User: The target is a DUF2470 domain-containing protein from Nocardioides: MTTTSPSPDPASLAAHARSILSCPEGVSLVVEGAEYDLDEGVSLHDDAGTPTFFAPFGCTVDRAAGENRNALLRVTGRLDADNDVRSHVVLAGTLRVQGECCHEDTLRVVTLEIGMVSLVLTGGGHPERHLTVPTSQFRHPAHRLNRGYLHSCAQHANECHQDELLRAVALATGTPLGQLAGVTLADLRPAGVSLRWIDASGSHSREIAFPVPARNPEELAGLLSAHLHSDLC

The starting design is a 73-residue minibinder: HESLIEIFADLLKRLMKLILLLKNMTPEQRKNALDAMLQMVRKGERNYRRRNGPSPEADYLFSILFSIIYFYR

The two are predicted to dock like this:
């Protein structure tokens, strides 16, 4: 007698799928059987689990949404750390025009009204697997803070906020700014982050532990701001 | 998103600042600092490639940063 492996936990699948949407590497849209990369000028955002596009008038997403077309959104994530398994998420639904955004340029606001979520796993010496993710789990607020979001947050700080990170290290350690060559946030977690820097005496690392773990992106931003004395987000 | 030139300029700025600091380091401190800088540059290259795919321009610019680091190691 043999036993089969238990099915993956729906909440774990949802966290994984949401993580991919939070830190996308590749995005394509399938409409009427044809696959398109997003047109230039289109951005994709995760609005509480609803994929939301800001799109120039007349582009593929805008035209398809104006006709209420069904679509598949394919998002490839960063997953190469675990046994060479790759993943992407397929979000199937209906494109809907929600309005216009007039922030800088007038853009169409388009959402994908999701009917089905699939996590697709490939590689690692295994056949391709298609795993259904319950949509209620995919949208659950507990998944707003996820591995992809944490990675994207740290990457943004490291690329765009170097001056703020330098000042944070200078303040925390008493090291003059002129003696600091670089700072990196690493291993960002709900409960803390590693702060790594280079100064006149070499390379260093300090763990910053938050007094309570962040439960959502707003709390994470507040903890980073409070403990690094900087607006990093 | 930052452009390739902005990413390169920022990493080069960090590297040049490190080079000015090397004169006051012991050999062990120097090795540790250069290894850490190498990791910063490697991470920048990996992140750029993940977002943008293969790029001969990026390969060239990152090779300049690696060459400088290896010269001082």
């Amino acid at each position: 007698m043999t036993t089969t492996s238990p099915s993956p936990d729906p909440a774990s699948l949802a966290a994984h799928a949401r993580s991919i949407l939070s830190c996308p590497e590749g995005v394509s849209l399938v409409v009427e059987g044809a696959e398109y990369d997003l047109d230039e000028g289109v951005s994709l955002h995760d609005d509480a689990g609803t994929p939301t596009f800001f799109a120039p008038f007349g582009c593929t997403v805008d035209r398809a949404a104006g006709e209420n077309r069904n679509a598949l959104l394919r998002v490839t994530g960063r997953l190469d750390a675990d046994n060479d398994v790759r993943s992407h998420v397929v979000l199937a639904g209906t494109l809907r025009v929600q309005g216009e955004c007039c922030h800088e340029d007038t853009l169409r606001v388009v959402t994908l009204e999701i009917g089905m979520v699939s996590l697709v796993l490939t590689g690692g010496g295994h056949p391709e697997r298609h795993l259904t993710v319950p949509t209620s789990q995919f949208r659950h607020p507990a998944h707003r803070l996820n591995r992809g979001y944490l990675h994207s947050c740290a990457q943004h700080a490291n690329e765009c906020h170097q001056d703020e990170l330098l000042r944070a290290v200078a303040l925390a350690t008493g090291t003059p700014l002129g003696q600091l060559a670089g700072v990196t946030l690493a291993d960002l977690r709900p409960a803390g982050v590693s702060l790594r820097w280079i100064d006149a005496s070499g390379s260093h690392s300090r763990e910053i532990a938050f007094p309570v773990p962040a439960r959502n992106p707003e709390e994470l931003a507040g903890l980073l701001s409070a403990h690094l004395h900087s607006d990093l987000c | 998103h930052e452009s390739l030139i902005e990413i390169f300029a920022d990493l080069l700025k960090r590297l040049m600042k490190l080079i000015l600091l090397l004169k006051n380091m012991t050999p062990e401190q120097r090795k540790n600092a250069l290894d850490a800088m190498l990791q910063m540059v490697r991470k920048g290259e990996r992140n750029y490639r993940r977002r943008n795919g293969p790029s001969p321009e990026a390969d060239y610019l990152f090779s300049i940063l690696f060459s400088i680091i290896y010269f001082y190691r």

Where do they meet?

Advisor: Mainly along the target's helix from Gln155 to Gln162, its loop and strand from Leu177 to Val183, and its strand and turn from Ile198 to Gly202. The structures and the effect of every replacement are computed predictions, not measurements. Each variant alters the binder and is compared with the incumbent, the best design so far.

User: Arg14, in helix 1, hydrogen-bonds to the backbone of target Asn158 and rests against Gln162. Does Arg14Tyr favour binding or disfavour it?

Advisor: It strongly disfavours it in the prediction, leaving no reliable binding mode. A rigid ring probably cannot reproduce arginine's reach to that backbone.

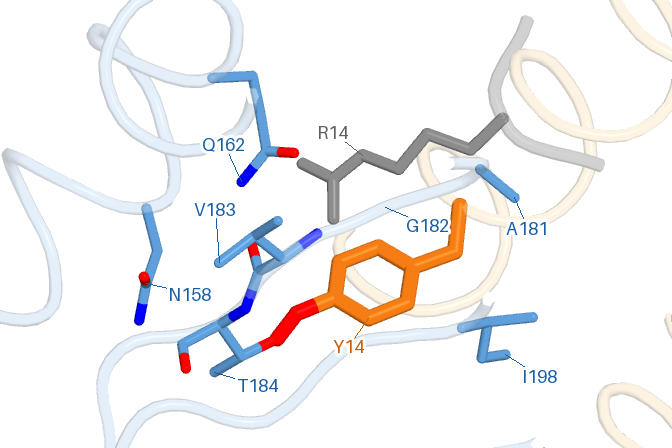
Arg14Tyr near target Asn158 and Gln162, with the old side chain gray, the new one orange and target residues blue. Each close-up shows one of several predicted models, with close polar atoms joined by dashes; the text goes by what most predictions agree on, which may be fewer bonds.

User: Ile5, in helix 1, has no steady target contact. Does Ile5Met do anything to binding at all?

Advisor: Yes, it greatly weakens predicted binding, and the binder's placement becomes uncertain. Contacts don't explain this, though branched isoleucine may support the binder's own fold.

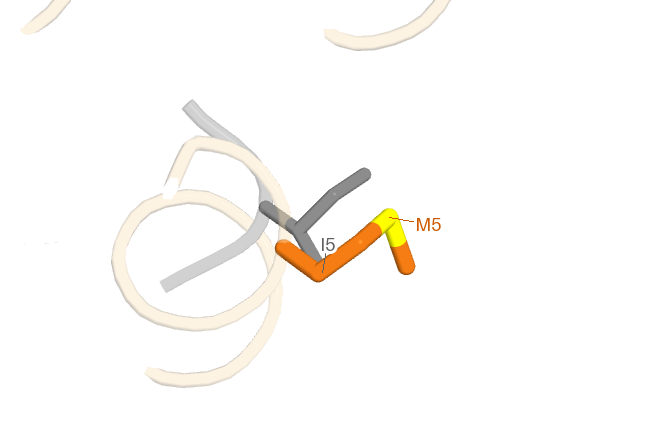
Ile5Met, with no target residue close enough to draw.

User: After Arg14Val, at the position that contacts target Asn158 and Gln162, how well does this binder bind?

Advisor: Probably far less well, with no convincing complex predicted. Valine's side chain is short and cannot hydrogen-bond. Together with tyrosine, it suggests a need for a long, flexible donor.

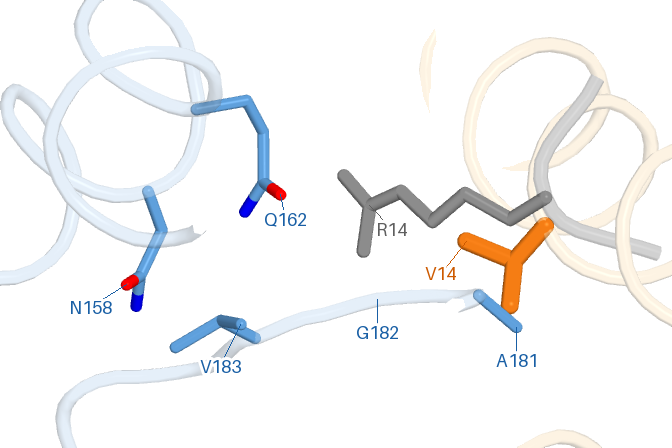
Arg14Val near target Asn158 and Gln162.

User: Lys17, in helix 1, hydrogen-bonds to the backbones of target Leu177 and Leu180 and touches Gly178 and Ala181. Is the Lys17Trp variant going to bind worse?

Advisor: Yes, much worse, according to the prediction, which finds no settled fit. Lysine's amine suits the loop's carbonyl oxygens, and a bulky indole probably cannot reach them in the same way.

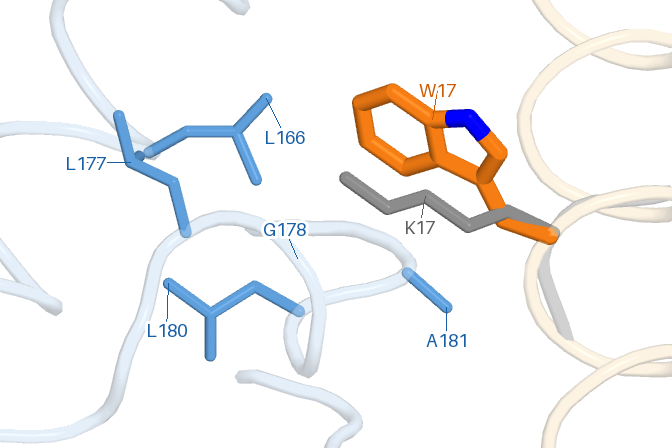
Lys17Trp laid onto the incumbent's pose, near target Leu177 and Leu180.

User: Ala33, in helix 2, sits against target Gly202. Would Ala33Gly bind more weakly than the incumbent, or more strongly?

Advisor: Far more weakly, most likely, and the modelled arrangement is unreliable. Losing the methyl group may both remove a close contact and loosen the helix.

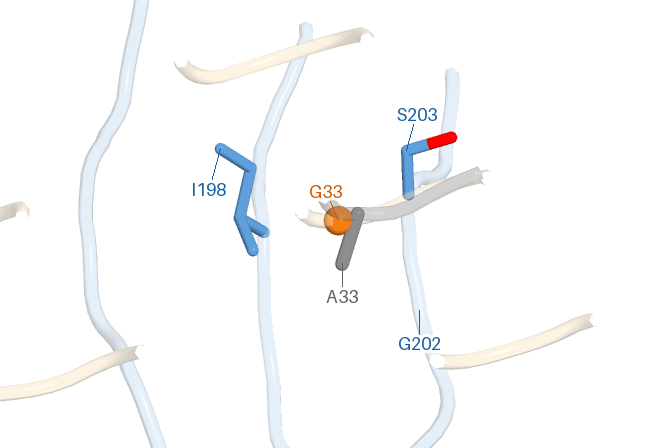
Ala33Gly laid onto the incumbent's pose, near target Gly202.

User: Met25, in the loop after helix 1, touches target Ala200. Does Met25Tyr favour binding or disfavour it?

Advisor: It is predicted to disfavour it heavily, with no clear docking. The ring may be too stiff to settle against the target's turn.

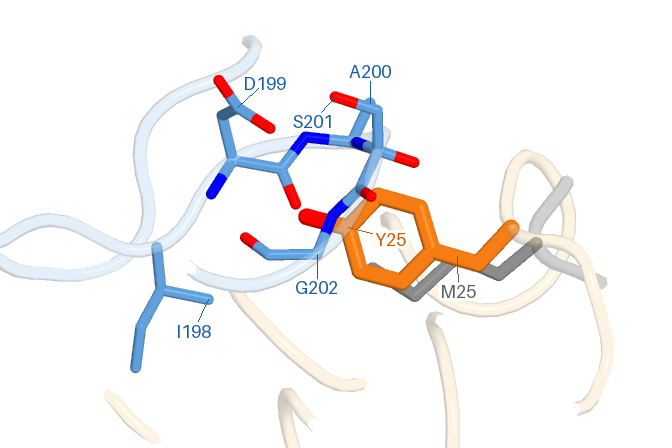
Met25Tyr laid onto the incumbent's pose, near target Ala200.

User: Does Met25Ile, at that same contact with target Ala200, do anything to binding?

Advisor: Yes, predicted binding drops sharply, again without a dependable pose. Hydrophobicity alone seems insufficient, and both replacements point to the value of methionine's flexible, unbranched shape.

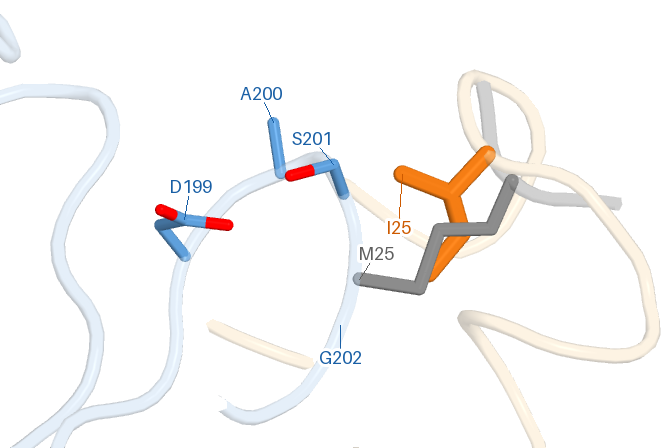
Met25Ile laid onto the incumbent's pose, near target Ala200 and Gly202.

User: Gln29, in helix 2, lies against target Ser201 and hydrogen-bonds to its backbone. After Gln29Leu, how well does the binder bind?

Advisor: Probably much less well, and the predicted complex is doubtful. Leucine lacks the amide, so it may leave a polar backbone group without a partner.

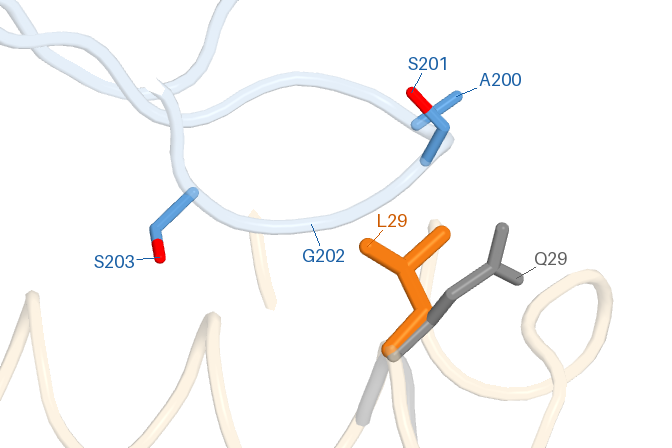
Gln29Leu laid onto the incumbent's pose, near target Ser201.

User: Glu2, in the binder's N-terminal loop, touches target Cys160. Is the Glu2Lys variant going to bind worse?

Advisor: No, it is predicted to bind better and becomes the incumbent. Lys2 hydrogen-bonds to the backbone of target Glu159, and a positive charge probably suits that acidic neighbour better than a negative one.

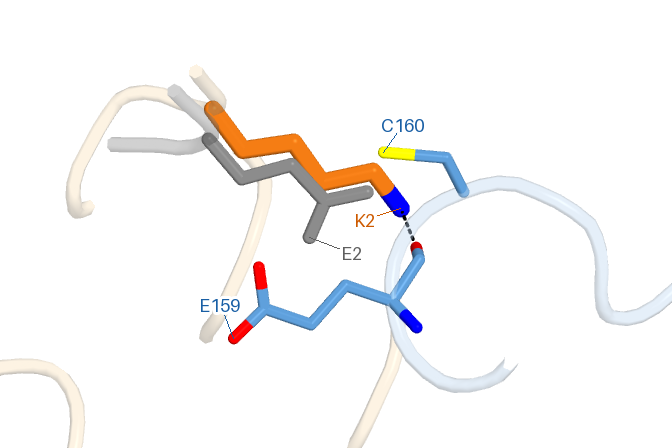
Glu2Lys near target Glu159 and Cys160.

User: Ala36, in helix 2, rests on target Ile198. Would Ala36Arg bind more weakly than the incumbent, or more strongly?

Advisor: Far more weakly, most likely, with no credible pose predicted. A large, charged side chain probably crowds this hydrophobic contact, and nearby target Arg196 may repel it.

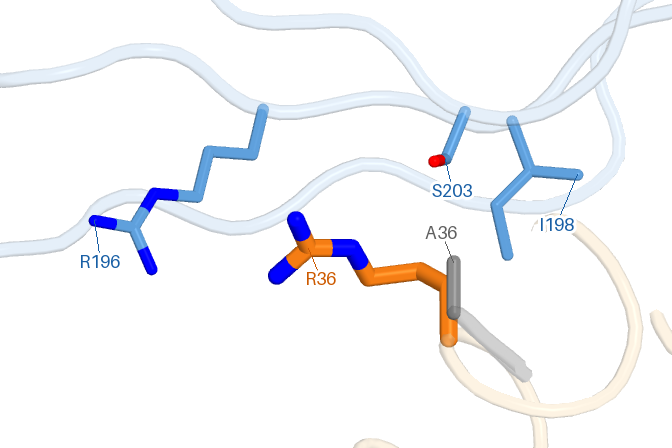
Ala36Arg near target Arg196 and Ile198.

User: Arg51, in helix 2, forms a salt bridge with target Glu159. Does Arg51Lys favour binding or disfavour it?

Advisor: Neither, it seems from the prediction, so the incumbent keeps arginine. Lys51 makes no lasting target contact, and binder Arg14 loses its hydrogen bond to target Asn158. The contacts don't explain why this costs so little, but it suggests that Arg14 offers more than that bond alone.

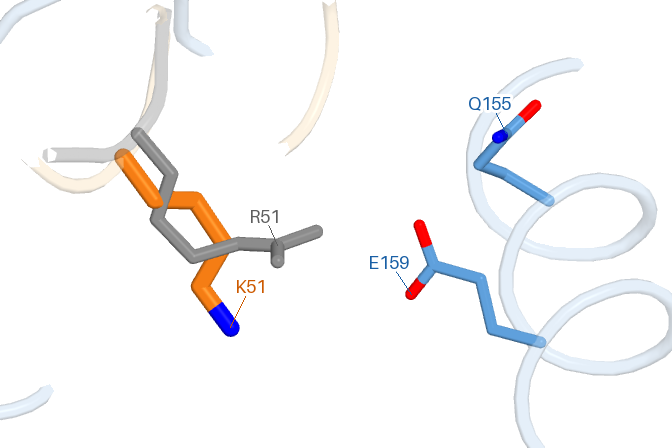
Arg51Lys near target Gln155 and Glu159.

User: With Lys2 in place, binder Gln29 still bonds to the backbone of target Ser201. Does Gln29Leu do anything to binding in this setting?

Advisor: Yes, it again severely weakens predicted binding and leaves the pose unresolved. Lys2 apparently cannot compensate for the missing amide.

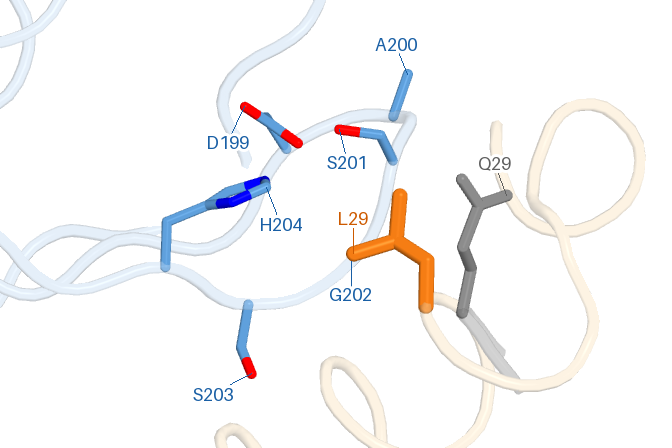
Gln29Leu laid onto the incumbent's pose, near target Ser201 and Ser203.

User: Leu21, in helix 1, nestles against target Gln179, Asp199 and Ala200. After Leu21Gly, how well does the binder bind?

Advisor: Probably far less well, with no trustworthy complex predicted. Leucine bridges two target segments, whereas glycine likely leaves a gap and a floppier helix.

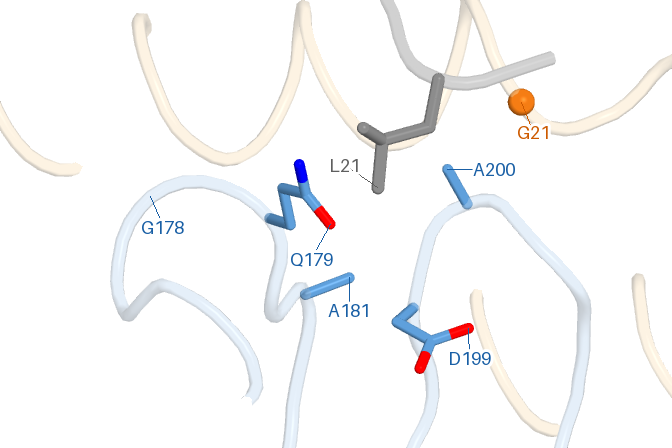
Leu21Gly near target Gln179, Asp199 and Ala200.

User: Met37, in helix 2, leans on target Ile198. Is the Met37Phe variant going to bind worse?

Advisor: Yes, much worse in the prediction, with its placement in doubt. Phenylalanine is also hydrophobic, but its ring probably cannot adapt to the space that methionine fills.

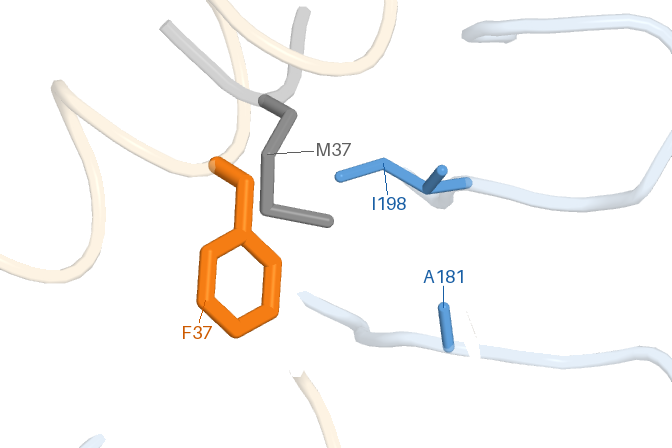
Met37Phe near target Ala181 and Ile198.

User: Arg46, in helix 2, makes no consistent target contact. Would Arg46Glu bind more weakly than the incumbent, or more strongly?

Advisor: More strongly, the prediction says, so Glu46 joins Lys2 in the incumbent. It has no steady contact either, so contacts don't explain the gain. It may ease repulsion within this arginine-rich helix.

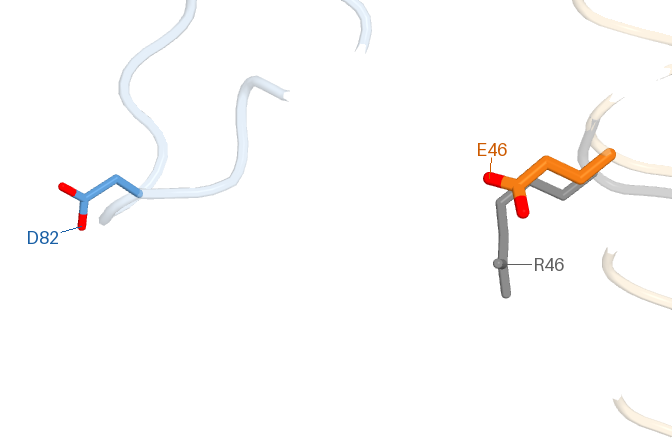
Arg46Glu near target Asp82.

User: Leu18, in helix 1, only grazes target Ala181 and Ile198. Does Leu18Tyr favour binding or disfavour it?

Advisor: It is expected to disfavour it strongly, and no well-defined complex emerges. There may be too little room for a larger ring with a polar tip.

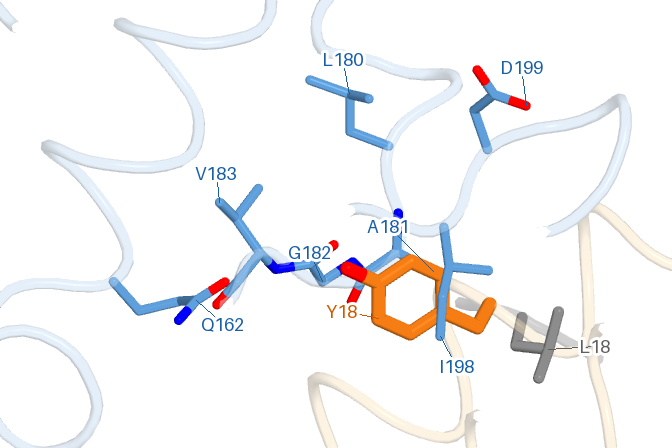
Leu18Tyr laid onto the incumbent's pose, near target Ala181 and Ile198.

User: Lys43, in helix 2, has no regular partner on the target. Does Lys43Asp do anything to binding at all?

Advisor: Yes, it strengthens predicted binding and is carried forward. Asp43 merely brushes target Gln155, but binder Ile7, Met40 and Arg50 gain contacts with target Glu159, Thr184 and Cys23, respectively. Arg50 also loses a salt bridge with target Glu25 and its contact with the like-charged target Arg78. The gain may come from this resettling of the interface.

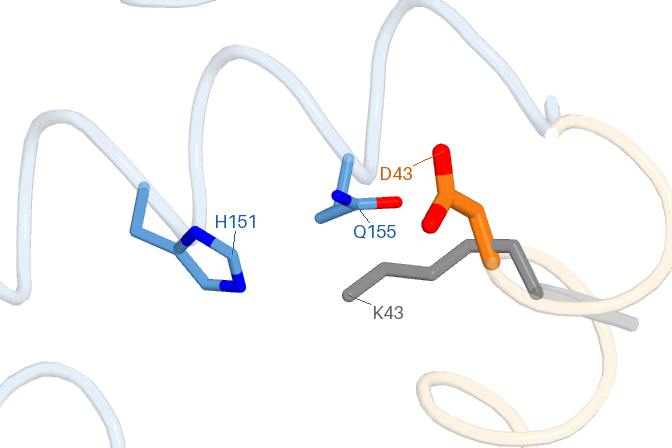
Lys43Asp near target His151 and Gln155.

User: Binder Leu21 still meets target Gln179, Asp199 and Ala200. After Leu21Glu, how well does the binder bind?

Advisor: Probably much less well, and the modelled docking is uncertain. Burying a carboxylate beside target Asp199 is likely costly. As with glycine, the position seems to miss its hydrophobic bulk.

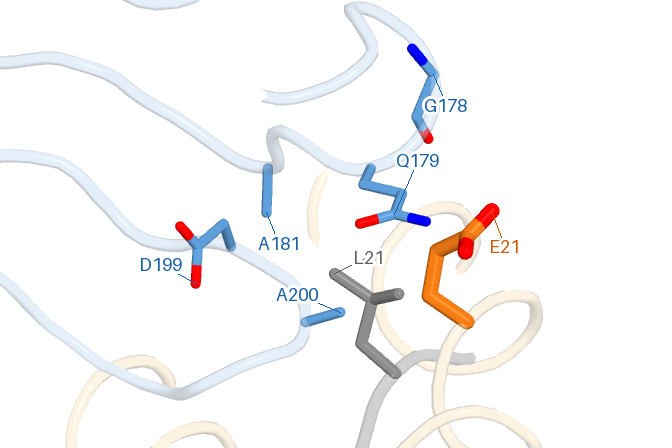
Leu21Glu near target Gln179, Asp199 and Ala200.

User: Which design ranks best overall?

Advisor: The one combining Glu2Lys, Lys43Asp and Arg46Glu, which has a confidently modelled interface and is predicted to bind far better than the start: HKSLIEIFADLLKRLMKLILLLKNMTPEQRKNALDAMLQMVRDGEENYRRRNGPSPEADYLFSILFSIIYFYR

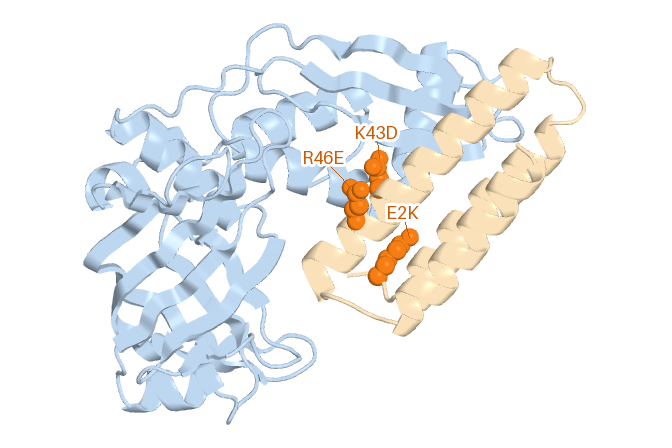
The final complex, with the target pale blue, the binder pale orange and the side chains of Lys2, Asp43 and Glu46 as orange spheres.

User: What does this target want from a binder?

Advisor: The predictions favour long polar side chains that reach its backbone: binder Arg14 at target Asn158, Lys17 at the target loop around Leu180, and Gln29 at target Ser201.

They also favour a close hydrophobic fit around target Ile198 to Gly202, with leucine at binder positions 18 and 21, flexible methionine at 25 and 37, and small alanine at 33 and 36. Binder Met40 shares this surface, though no variant tests it.

At the edges, they favour lysine at position 2, near target Glu159, and acidic residues at 43 and 46, whose benefit seems indirect. Position 51 accepts arginine or lysine.

They argue against aromatic rings at 14, 17, 18, 25 or 37, glycine at 21 or 33, charges in the hydrophobic patch, and nonpolar replacements for the backbone-bonding residues. Even a conservative change without a target contact, such as Ile5Met, can carry a large predicted cost.